# Designing a nanobody against ribonuclease VapC

The target is ribonuclease VapC from Spirochaetales: MIIVLDASAGIEVALSREGAEIYERKIEKASKVITSELYKAETANVLWKYAMAGLLSKEEVQKRLKYCDELIDEYIDISENNEEALNEGIRIKHSVYDLLYLVIARRNGAILLTQDKKLKTIAKEIGVEIE

The starting nanobody, numbered sequentially along its chain, is: QVQLQESGGGLVQPGGSLRLSCAASGSINDNNVLGWYRQAPGKQREPVAISPDEEHSQYAEPVKGRFTISRDNAQNKVYLQMNSLKPEDTAVYYCWLMNELTGESSWGQGTQVTVSS

Here is the predicted structure of the unmutated complex.
Amino acid sequence: MIIVLDASAGIEVALSREGAEIYERKIEKASKVITSELYKAETANVLWKYAMAGLLSKEEVQKRLKYCDELIDEYIDISENNEEALNEGIRIKHSVYDLLYLVIARRNGAILLTQDKKLKTIAKEIGVEIE
Amino acid sequence: QVQLQESGGGLVQPGGSLRLSCAASGSINDNNVLGWYRQAPGKQREPVAISPDEEHSQYAEPVKGRFTISRDNAQNKVYLQMNSLKPEDTAVYYCWLMNELTGESSWGQGTQVTVSS
């Protein structure tokens, strides 16, 4: 079983939030955990917001960012999927950012792990299995 | 600069509930990180609940499972539902907003919450 982990699910696991246990079980059973290079920027930005808010220290966000990275076995270059994401985005009227994780999942027959309600809706529309 | 005004504070018994409200003078959108902070007498202001976007929230450990932050971008409001209140939750609670594009932040004037028998 191949899994695509988006930034929202990665953060859920890295911060040990209520939803993390389900994702952790899927990750343990997966043969491979993959994601977009976009995941790196998105996870860092979420952690930056928590640091700016003073909820997490600089040391804690650095630790959690490393953990987000350690969940991933392989990063897929945006260039491998951005044309498909663009074509789908035009067809179904969603942004390229929404589609990068989804087209990776579709190309690899993977399950998308996400907390993002918008991504879950789009996944149904294009036939990507979600958790 | 966005102006923030809290309401809903008051006196409540241990185990009780309160819902704090914060009205913003300007638009709240996806570029805004929202939060609630508190300051007990003689202590530093500390974060309580942070909403970095419409889909996510994170809480300080002492309030996890008891407090819930929510936002209503259409009405420019942010809320803090506080359940199972304890005397140690007694503090002035402040609404906070940061624009993530500029790093600029704004604070409300605060609302007193007192948890006492």
């Amino acid at each position: 079983m191949i899994i695509v982990l988006d930034a929202s699910a990665g953060i859920e696991v890295a911060l040990s939030r209520e939803g993390a246990e389900i994702y952790e079980r899927k990750i343990e059973k997966a043969s491979k955990v993959i994601t977009s290079e976009l995941y790196k920027a998105e996870t860092a930005n979420v952690l930056w917001k928590y640091a700016m808010a003073g909820l997490l220290s600089k040391e804690e966000v650095q630790k959690r960012l490393k953990y987000c990275d350690e969940l991933i076995d392989e990063y897929i270059d945006i260039s491998e999927n951005n044309e498909e994401a663009l074509n789908e985005g035009i067809r179904i009227k969603h942004s390229v950012y929404d589609l990068l994780y989804l087209v990776i999942a579709r190309r690899n027959g993977a399950i998308l792990l996400t907390q993002d309600k918008k991504l879950k809706t789009i996944a149904k529309e294009i036939g990507v299995e979600i958790e | 600069q966005v102006q923030l005004q809290e309401s809903g504070g008051g006196l409540v018994q241990p185990g009780g509930s309160l819902r704090l409200s914060c009205a913003a003078s300007g638009s709240i959108n996806d570029n805004n990180v929202l939060g609630w902070y508190r300051q007990a007498p003689g202590k530093q202001r500390e974060p309580v609940a942070i909403s970095p976007d419409e889909e996510h929230s994170q809480y300080a450990e002492p309030v996890k499972g008891r407090f819930t932050i929510s936002r209503d971008n259409a009405q420019n409001k942010v809320y803090l539902q506080m359940n199972s209140l304890k005397p140690e939750d007694t503090a002035v609670y402040y609404c906070w907003l940061m624009n993530e594009l500029t790093g600029e932040s704004s604070w409300g004037q605060g609302t007193q919450v007192t948890v006492s028998s």

Every structure and binding outcome here is a computed prediction rather than a measurement.

## CDR2 and the target helix

Round 1 makes p.Asp53Thr in the binder's CDR2, where the aspartate only grazes target Lys49. The predicted effect is a probable impairment, so the starting design remains the parent sequence, the best so far. The variant has no reliable modelled pose, and so faint an original contact does little to explain why.

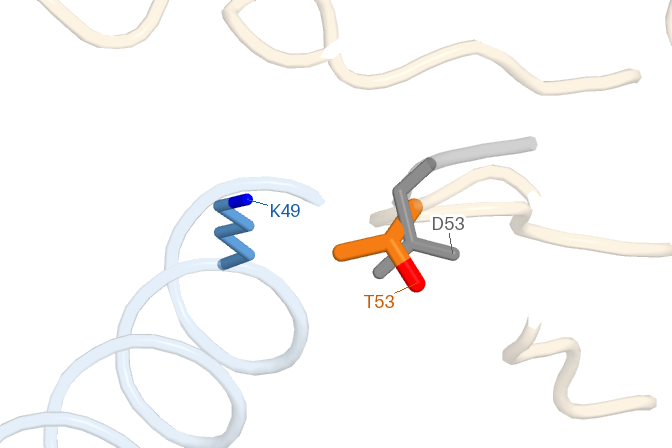
Binder p.Asp53Thr near target Lys49, with the old side chain in gray, the new one in orange and target residues in blue. Each close-up shows one of several predicted models, with close polar atoms joined by dashes; the text counts only contacts that most of the models share.

Round 2 tries p.Pro52Lys. This CDR2 proline rests against target Lys49 and Tyr50, and its backbone hydrogen-bonds to Lys49. The mutation is predicted to reduce binding and is dropped. No dependable pose emerges; a positive charge beside the target's own lysine may be unwelcome.

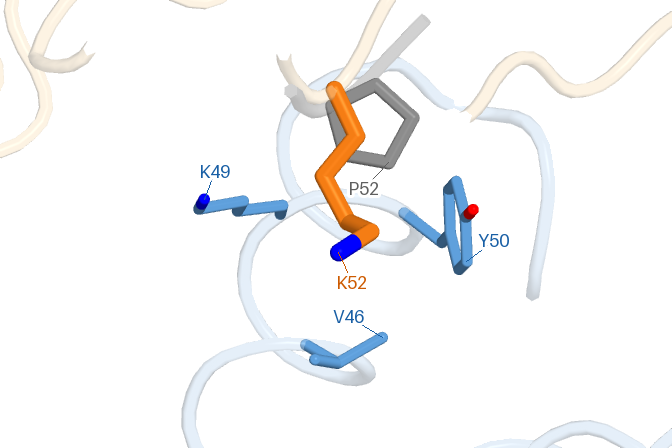
Binder p.Pro52Lys with target Val46, Lys49 and Tyr50.

Round 3 introduces p.Ile50Ser, at a CDR2 residue lying against target Tyr50, Ala53 and Leu55. The variant is expected to perform worse than the parent sequence and is set aside. Its placement is uncertain, but a small polar serine would plausibly cover this hydrophobic patch poorly.

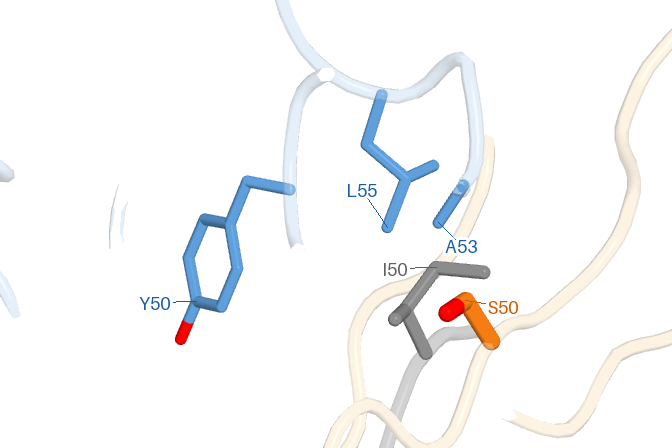
Binder p.Ile50Ser with target Tyr50, Ala53 and Leu55.

Round 4 combines p.Pro52Leu and p.Ser57Gly. The proline contacts target Lys49 and Tyr50, while the serine's backbone hydrogen-bonds to target Arg17. Predicted affinity is higher, and both mutations enter the parent sequence. Binder Leu52 keeps the packing without the backbone hydrogen bond, Gly57 makes no lasting contact, and binder Glu100 loses a hydrogen bond to target Asn45. Leucine may fit the surface better, or glycine may relax the loop, but neither can be credited separately.

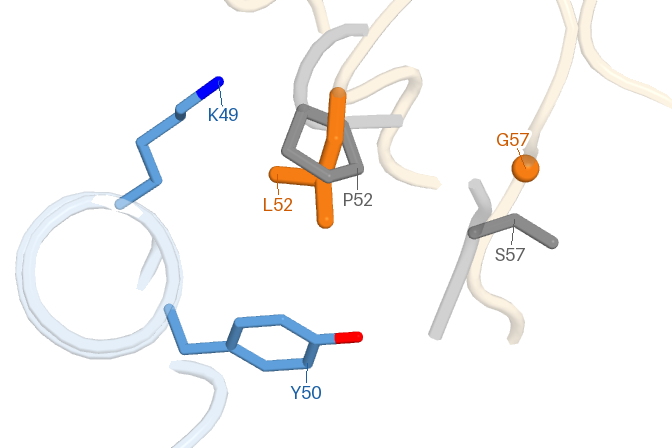
Binder p.Pro52Leu and p.Ser57Gly with target Lys49 and Tyr50.

Round 5 makes p.Ile50Val, where the binder's isoleucine now touches target Ala53 and Leu55. This is a probable improvement in the model and is carried forward. Valine touches the same two residues, so the contacts alone do not explain the gain. Taken with serine, it suggests that the site prefers a side chain that is compact yet still hydrophobic.

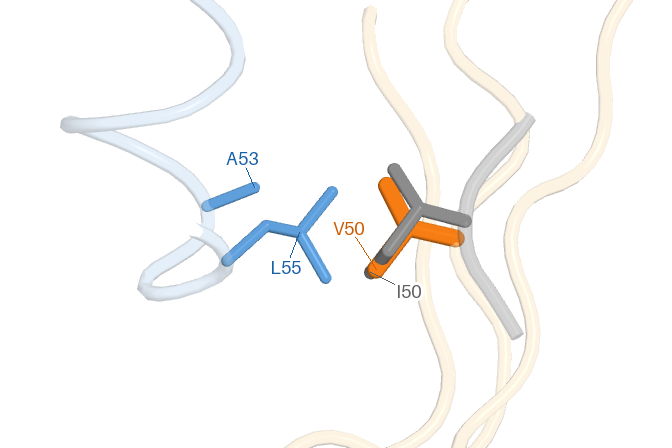
Binder p.Ile50Val with target Ala53 and Leu55.

## CDR3 beside target Trp48 and Lys49

Round 6 tests p.Glu100Ile. In the current parent sequence, this CDR3 glutamate again hydrogen-bonds to target Asn45, and it both lies against Lys49 and forms a salt bridge with it. The mutation sharply reduces predicted binding and is discarded. Isoleucine packs against target Trp48 and Lys49 but can make neither polar interaction, and the nonpolar contact apparently falls well short of replacing them.

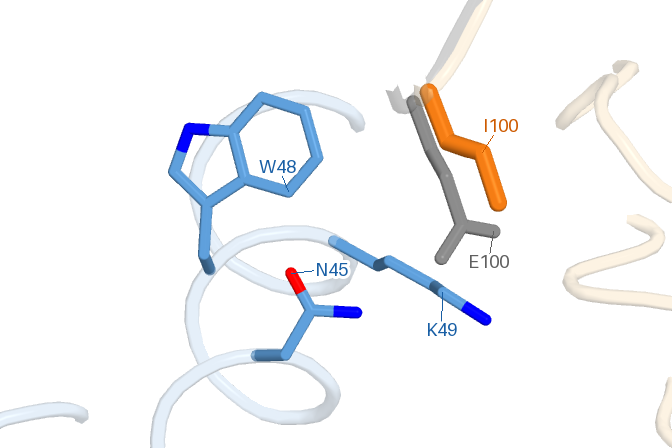
Binder p.Glu100Ile with target Asn45, Trp48 and Lys49.

Round 7 makes p.Gly103Tyr, at a CDR3 glycine that just brushes target Trp48. The modelled variant performs worse than the parent sequence, so glycine stays. The tyrosine does settle against Trp48, a reminder that added contact need not help. The loop may depend on backbone angles that glycine adopts most easily.

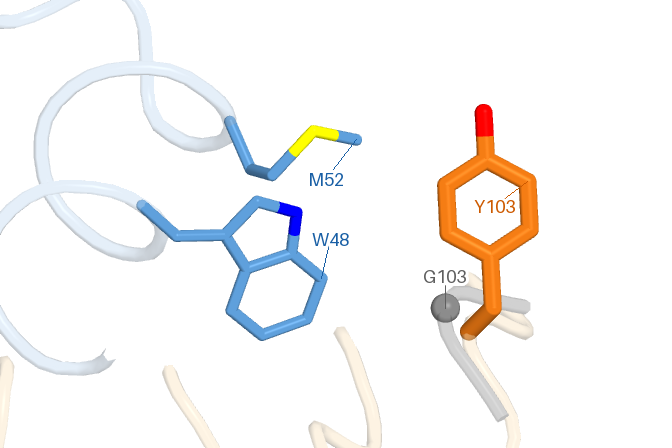
Binder p.Gly103Tyr with target Trp48 and Met52.

## Side chains along CDR2 and CDR3

Round 8 pairs p.Leu52Tyr with p.Glu55Tyr. The binder's leucine sits against target Tyr50, and its glutamate lies near the similarly charged target Asp116. Predicted affinity is far lower, and neither mutation is kept. The model cannot place this variant reliably. Two large rings may crowd the interface despite removing a possible repulsion, though either alone could be responsible.

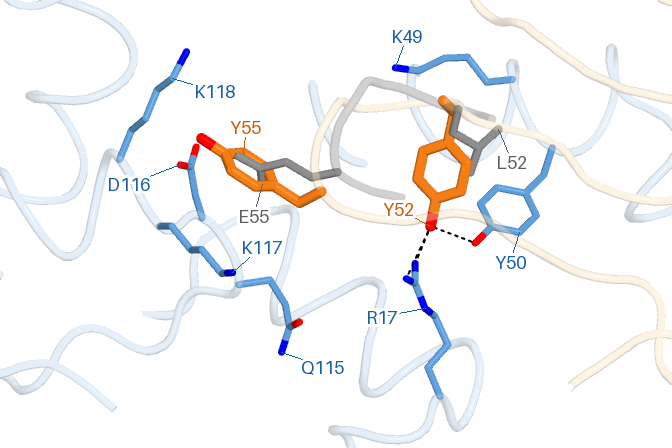
Binder p.Leu52Tyr and p.Glu55Tyr with target residues including Arg17, Lys49, Tyr50, Asp116 and Lys117.

Round 9 tries p.Asp53Ser, where the binder's aspartate now has no consistent contact with the target. The prediction is a probable wash, and the parent sequence stands. Serine makes no consistent contact either, which fits an exchange of small polar residues away from the target surface.

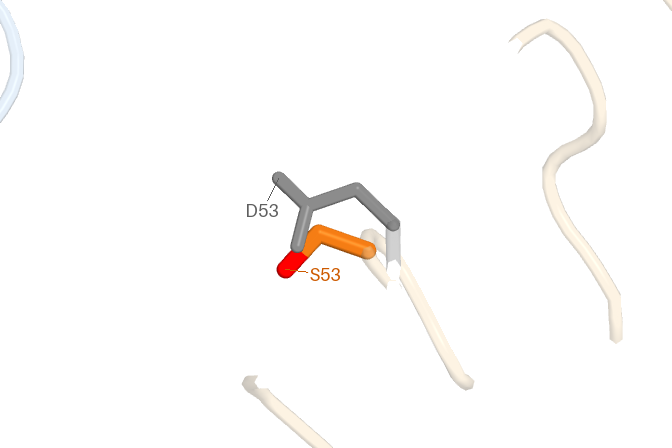
Binder p.Asp53Ser, with no target residue near enough to be drawn.

Round 10 makes p.Gly103Lys, at the glycine that skims target Trp48. This mutation is predicted to reduce binding and is not retained. The lysine lies against Trp48, and binder His56 gains contact with target Arg17. Two very different side chains have now fared worse here, which supports the inference that the loop needs glycine's flexibility or small size.

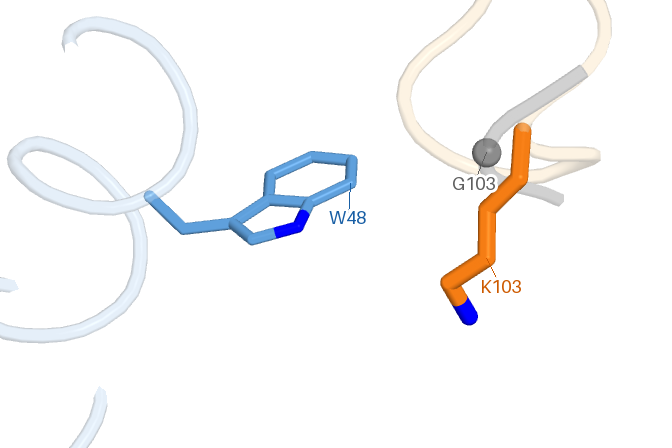
Binder p.Gly103Lys with target Trp48.

Round 11 introduces p.Leu52Asp, replacing the leucine that rests on target Tyr50. The variant is expected to perform worse than the parent sequence, and leucine remains. Aspartate packs against and hydrogen-bonds to target Tyr50, with a backbone hydrogen bond to Lys49. Binder Val50, His56 and Gly57 also gain contacts, but binder Tyr37, Trp96 and Glu100 lose packing against target Ala53, Met52 and Lys49, respectively. The new bonds may not repay that loss and the cost of partly burying a charge.

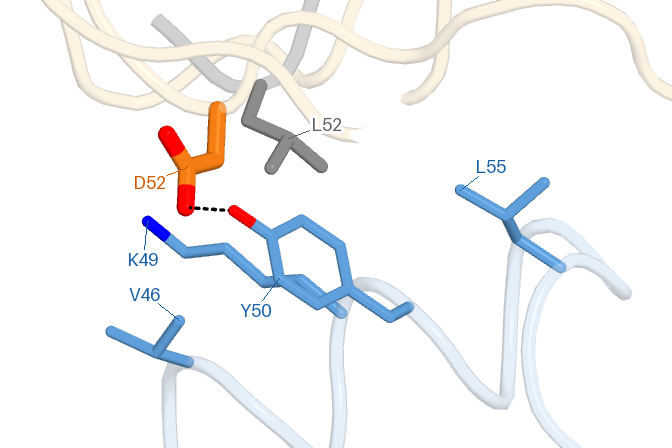
Binder p.Leu52Asp with target Val46, Lys49, Tyr50 and Leu55.

Round 12 tests p.Leu52Lys at the same contact with target Tyr50. Computed affinity is much lower, so the parent sequence is unchanged. As in round 2, lysine yields no trustworthy pose. With both charges disfavored, this position seems to prefer a moderately sized nonpolar residue, and repulsion from target Lys49 may add to lysine's cost.

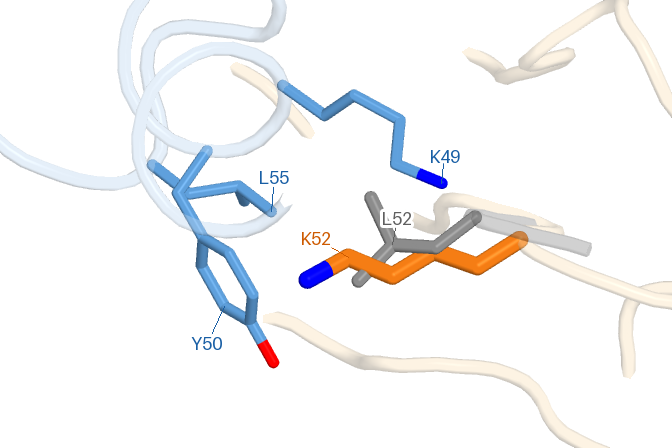
Binder p.Leu52Lys, laid onto the earlier design's pose, with target Lys49, Tyr50 and Leu55.

## CDR1 and CDR2 around target Lys49

Round 13 makes p.Val33Trp, at a CDR1 valine that leans on target Lys49. The model indicates a probable impairment, and the mutation is dropped. Tryptophan spreads across target Lys49, Tyr50 and Ala53, while binder Glu55 gains a salt bridge to target Lys117 and binder Met98 reaches Lys49. However, binder Tyr37 and Val50 lose packing against target Ala53, and binder Leu52 loses target Tyr50. The large ring seems to displace its neighbors.

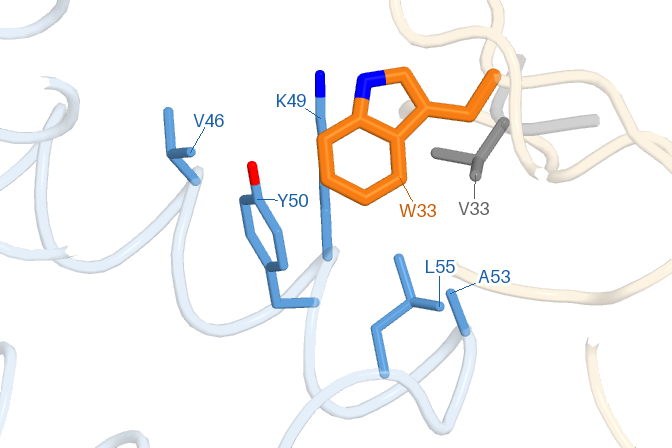
Binder p.Val33Trp with target Val46, Lys49, Tyr50, Ala53 and Leu55.

Round 14 tries p.Val33Pro at that same contact with target Lys49. The mutation boosts predicted binding and joins the parent sequence. Proline keeps the contact, binder Asp53 gains a salt bridge to Lys49, and binder Glu55 gains a backbone hydrogen bond to target Arg17 and packing against Asp116. Binder Tyr37 and Val50 again lose packing against target Ala53, so that loss alone cannot explain the tryptophan result; binder Gln58 also leaves target Tyr50. A compact, rigid proline may hold CDR1 in a favorable shape without crowding.

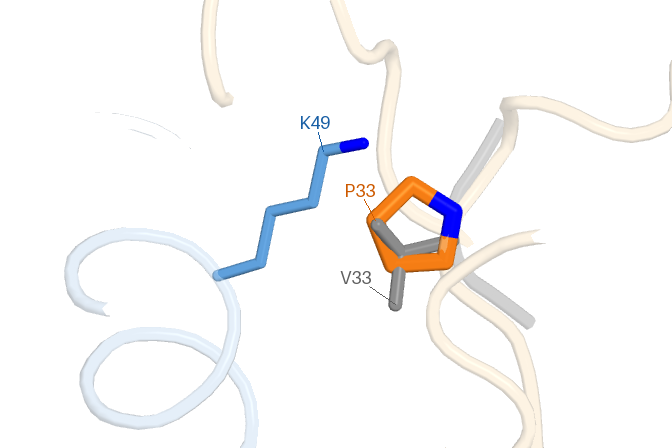
Binder p.Val33Pro with target Lys49.

Round 15 introduces p.Asp53Trp, replacing the aspartate now salt-bridged to target Lys49. The variant is predicted to perform better than the parent sequence and takes its place. Tryptophan packs against target Val46, and binder His56 gains a hydrogen bond to target Tyr50. Binder Glu55 loses its contacts with target Arg17 and Asp116, including the close approach of like charges. The ring plausibly reaches hydrophobic surface beyond the range of serine or threonine, and relief of that repulsion may help too.

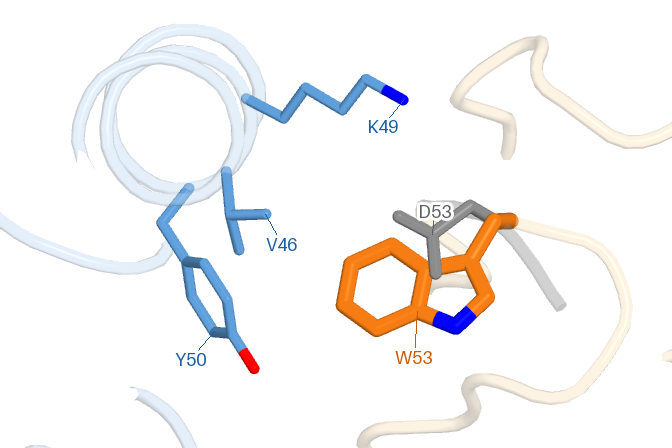
Binder p.Asp53Trp with target Val46, Lys49 and Tyr50.

Round 16 makes p.Asn31Val, at a CDR1 asparagine whose backbone hydrogen-bonds to target Lys49. Predicted affinity is far lower, so asparagine stays. Valine has no stable target contact, and binder His56 loses packing against target Tyr50, although binder Trp53 picks up target Ser8 and Ile11 and binder Gln58 regains Tyr50. Because the lost bond came from the backbone, the branched valine probably acts by changing the loop's shape.

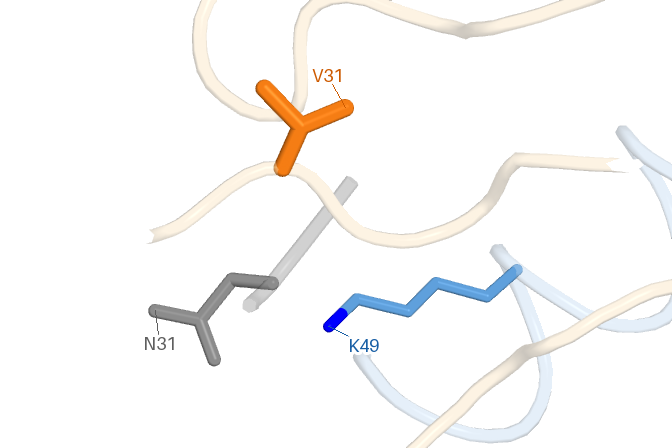
Binder p.Asn31Val with target Lys49.

## What VapC wants from a binder

The best design comes from round 15 and carries p.Val33Pro, p.Ile50Val, p.Pro52Leu, p.Asp53Trp and p.Ser57Gly. It is predicted to bind far better than the starting nanobody, with a confidently modelled interface.

Its sequence is: QVQLQESGGGLVQPGGSLRLSCAASGSINDNNPLGWYRQAPGKQREPVAVSLWEEHGQYAEPVKGRFTISRDNAQNKVYLQMNSLKPEDTAVYYCWLMNELTGESSWGQGTQVTVSS

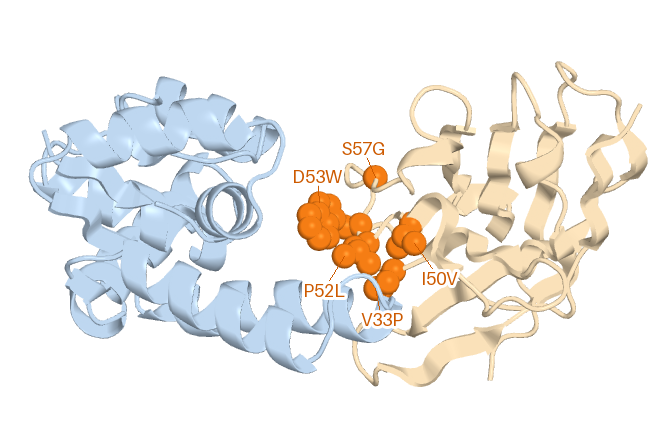
The whole final complex, with the target in pale blue, the binder in pale orange and the side chains that differ from the start as orange spheres.

The predictions favor a largely nonpolar surface covering the target helix from Val46 to Ala53 and the adjoining loop residue Leu55. Binder Pro47, Val50, Leu52 and Gln58 gather around target Leu55, with Leu52 also touching target Lys49 and Tyr50. Binder Trp53 covers target Val46, and Pro33 rests on Lys49. Binder Trp96 contacts target Met52 and Ala53, while Met98 contacts target Trp48 and Met52, though neither binder position was varied.

Hydrogen bonds complete the interface, running from the binder's Asn31 backbone to target Lys49, from binder His56 to target Tyr50, and from binder Tyr37 to the target's Ala53 backbone.

On the binder, the models favor compact nonpolar residues at 33 and 50, a medium aliphatic residue at 52 and a large aromatic at 53. They also favor keeping Asn31, Gly103 and Glu100, although the glutamate's earlier contacts are not evident in the final model. They disfavor charge at 52, serine at 50, threonine at 53, bulk at 33 or 103, paired tyrosines at 52 and 55, and branched hydrophobic replacements at 31 or 100.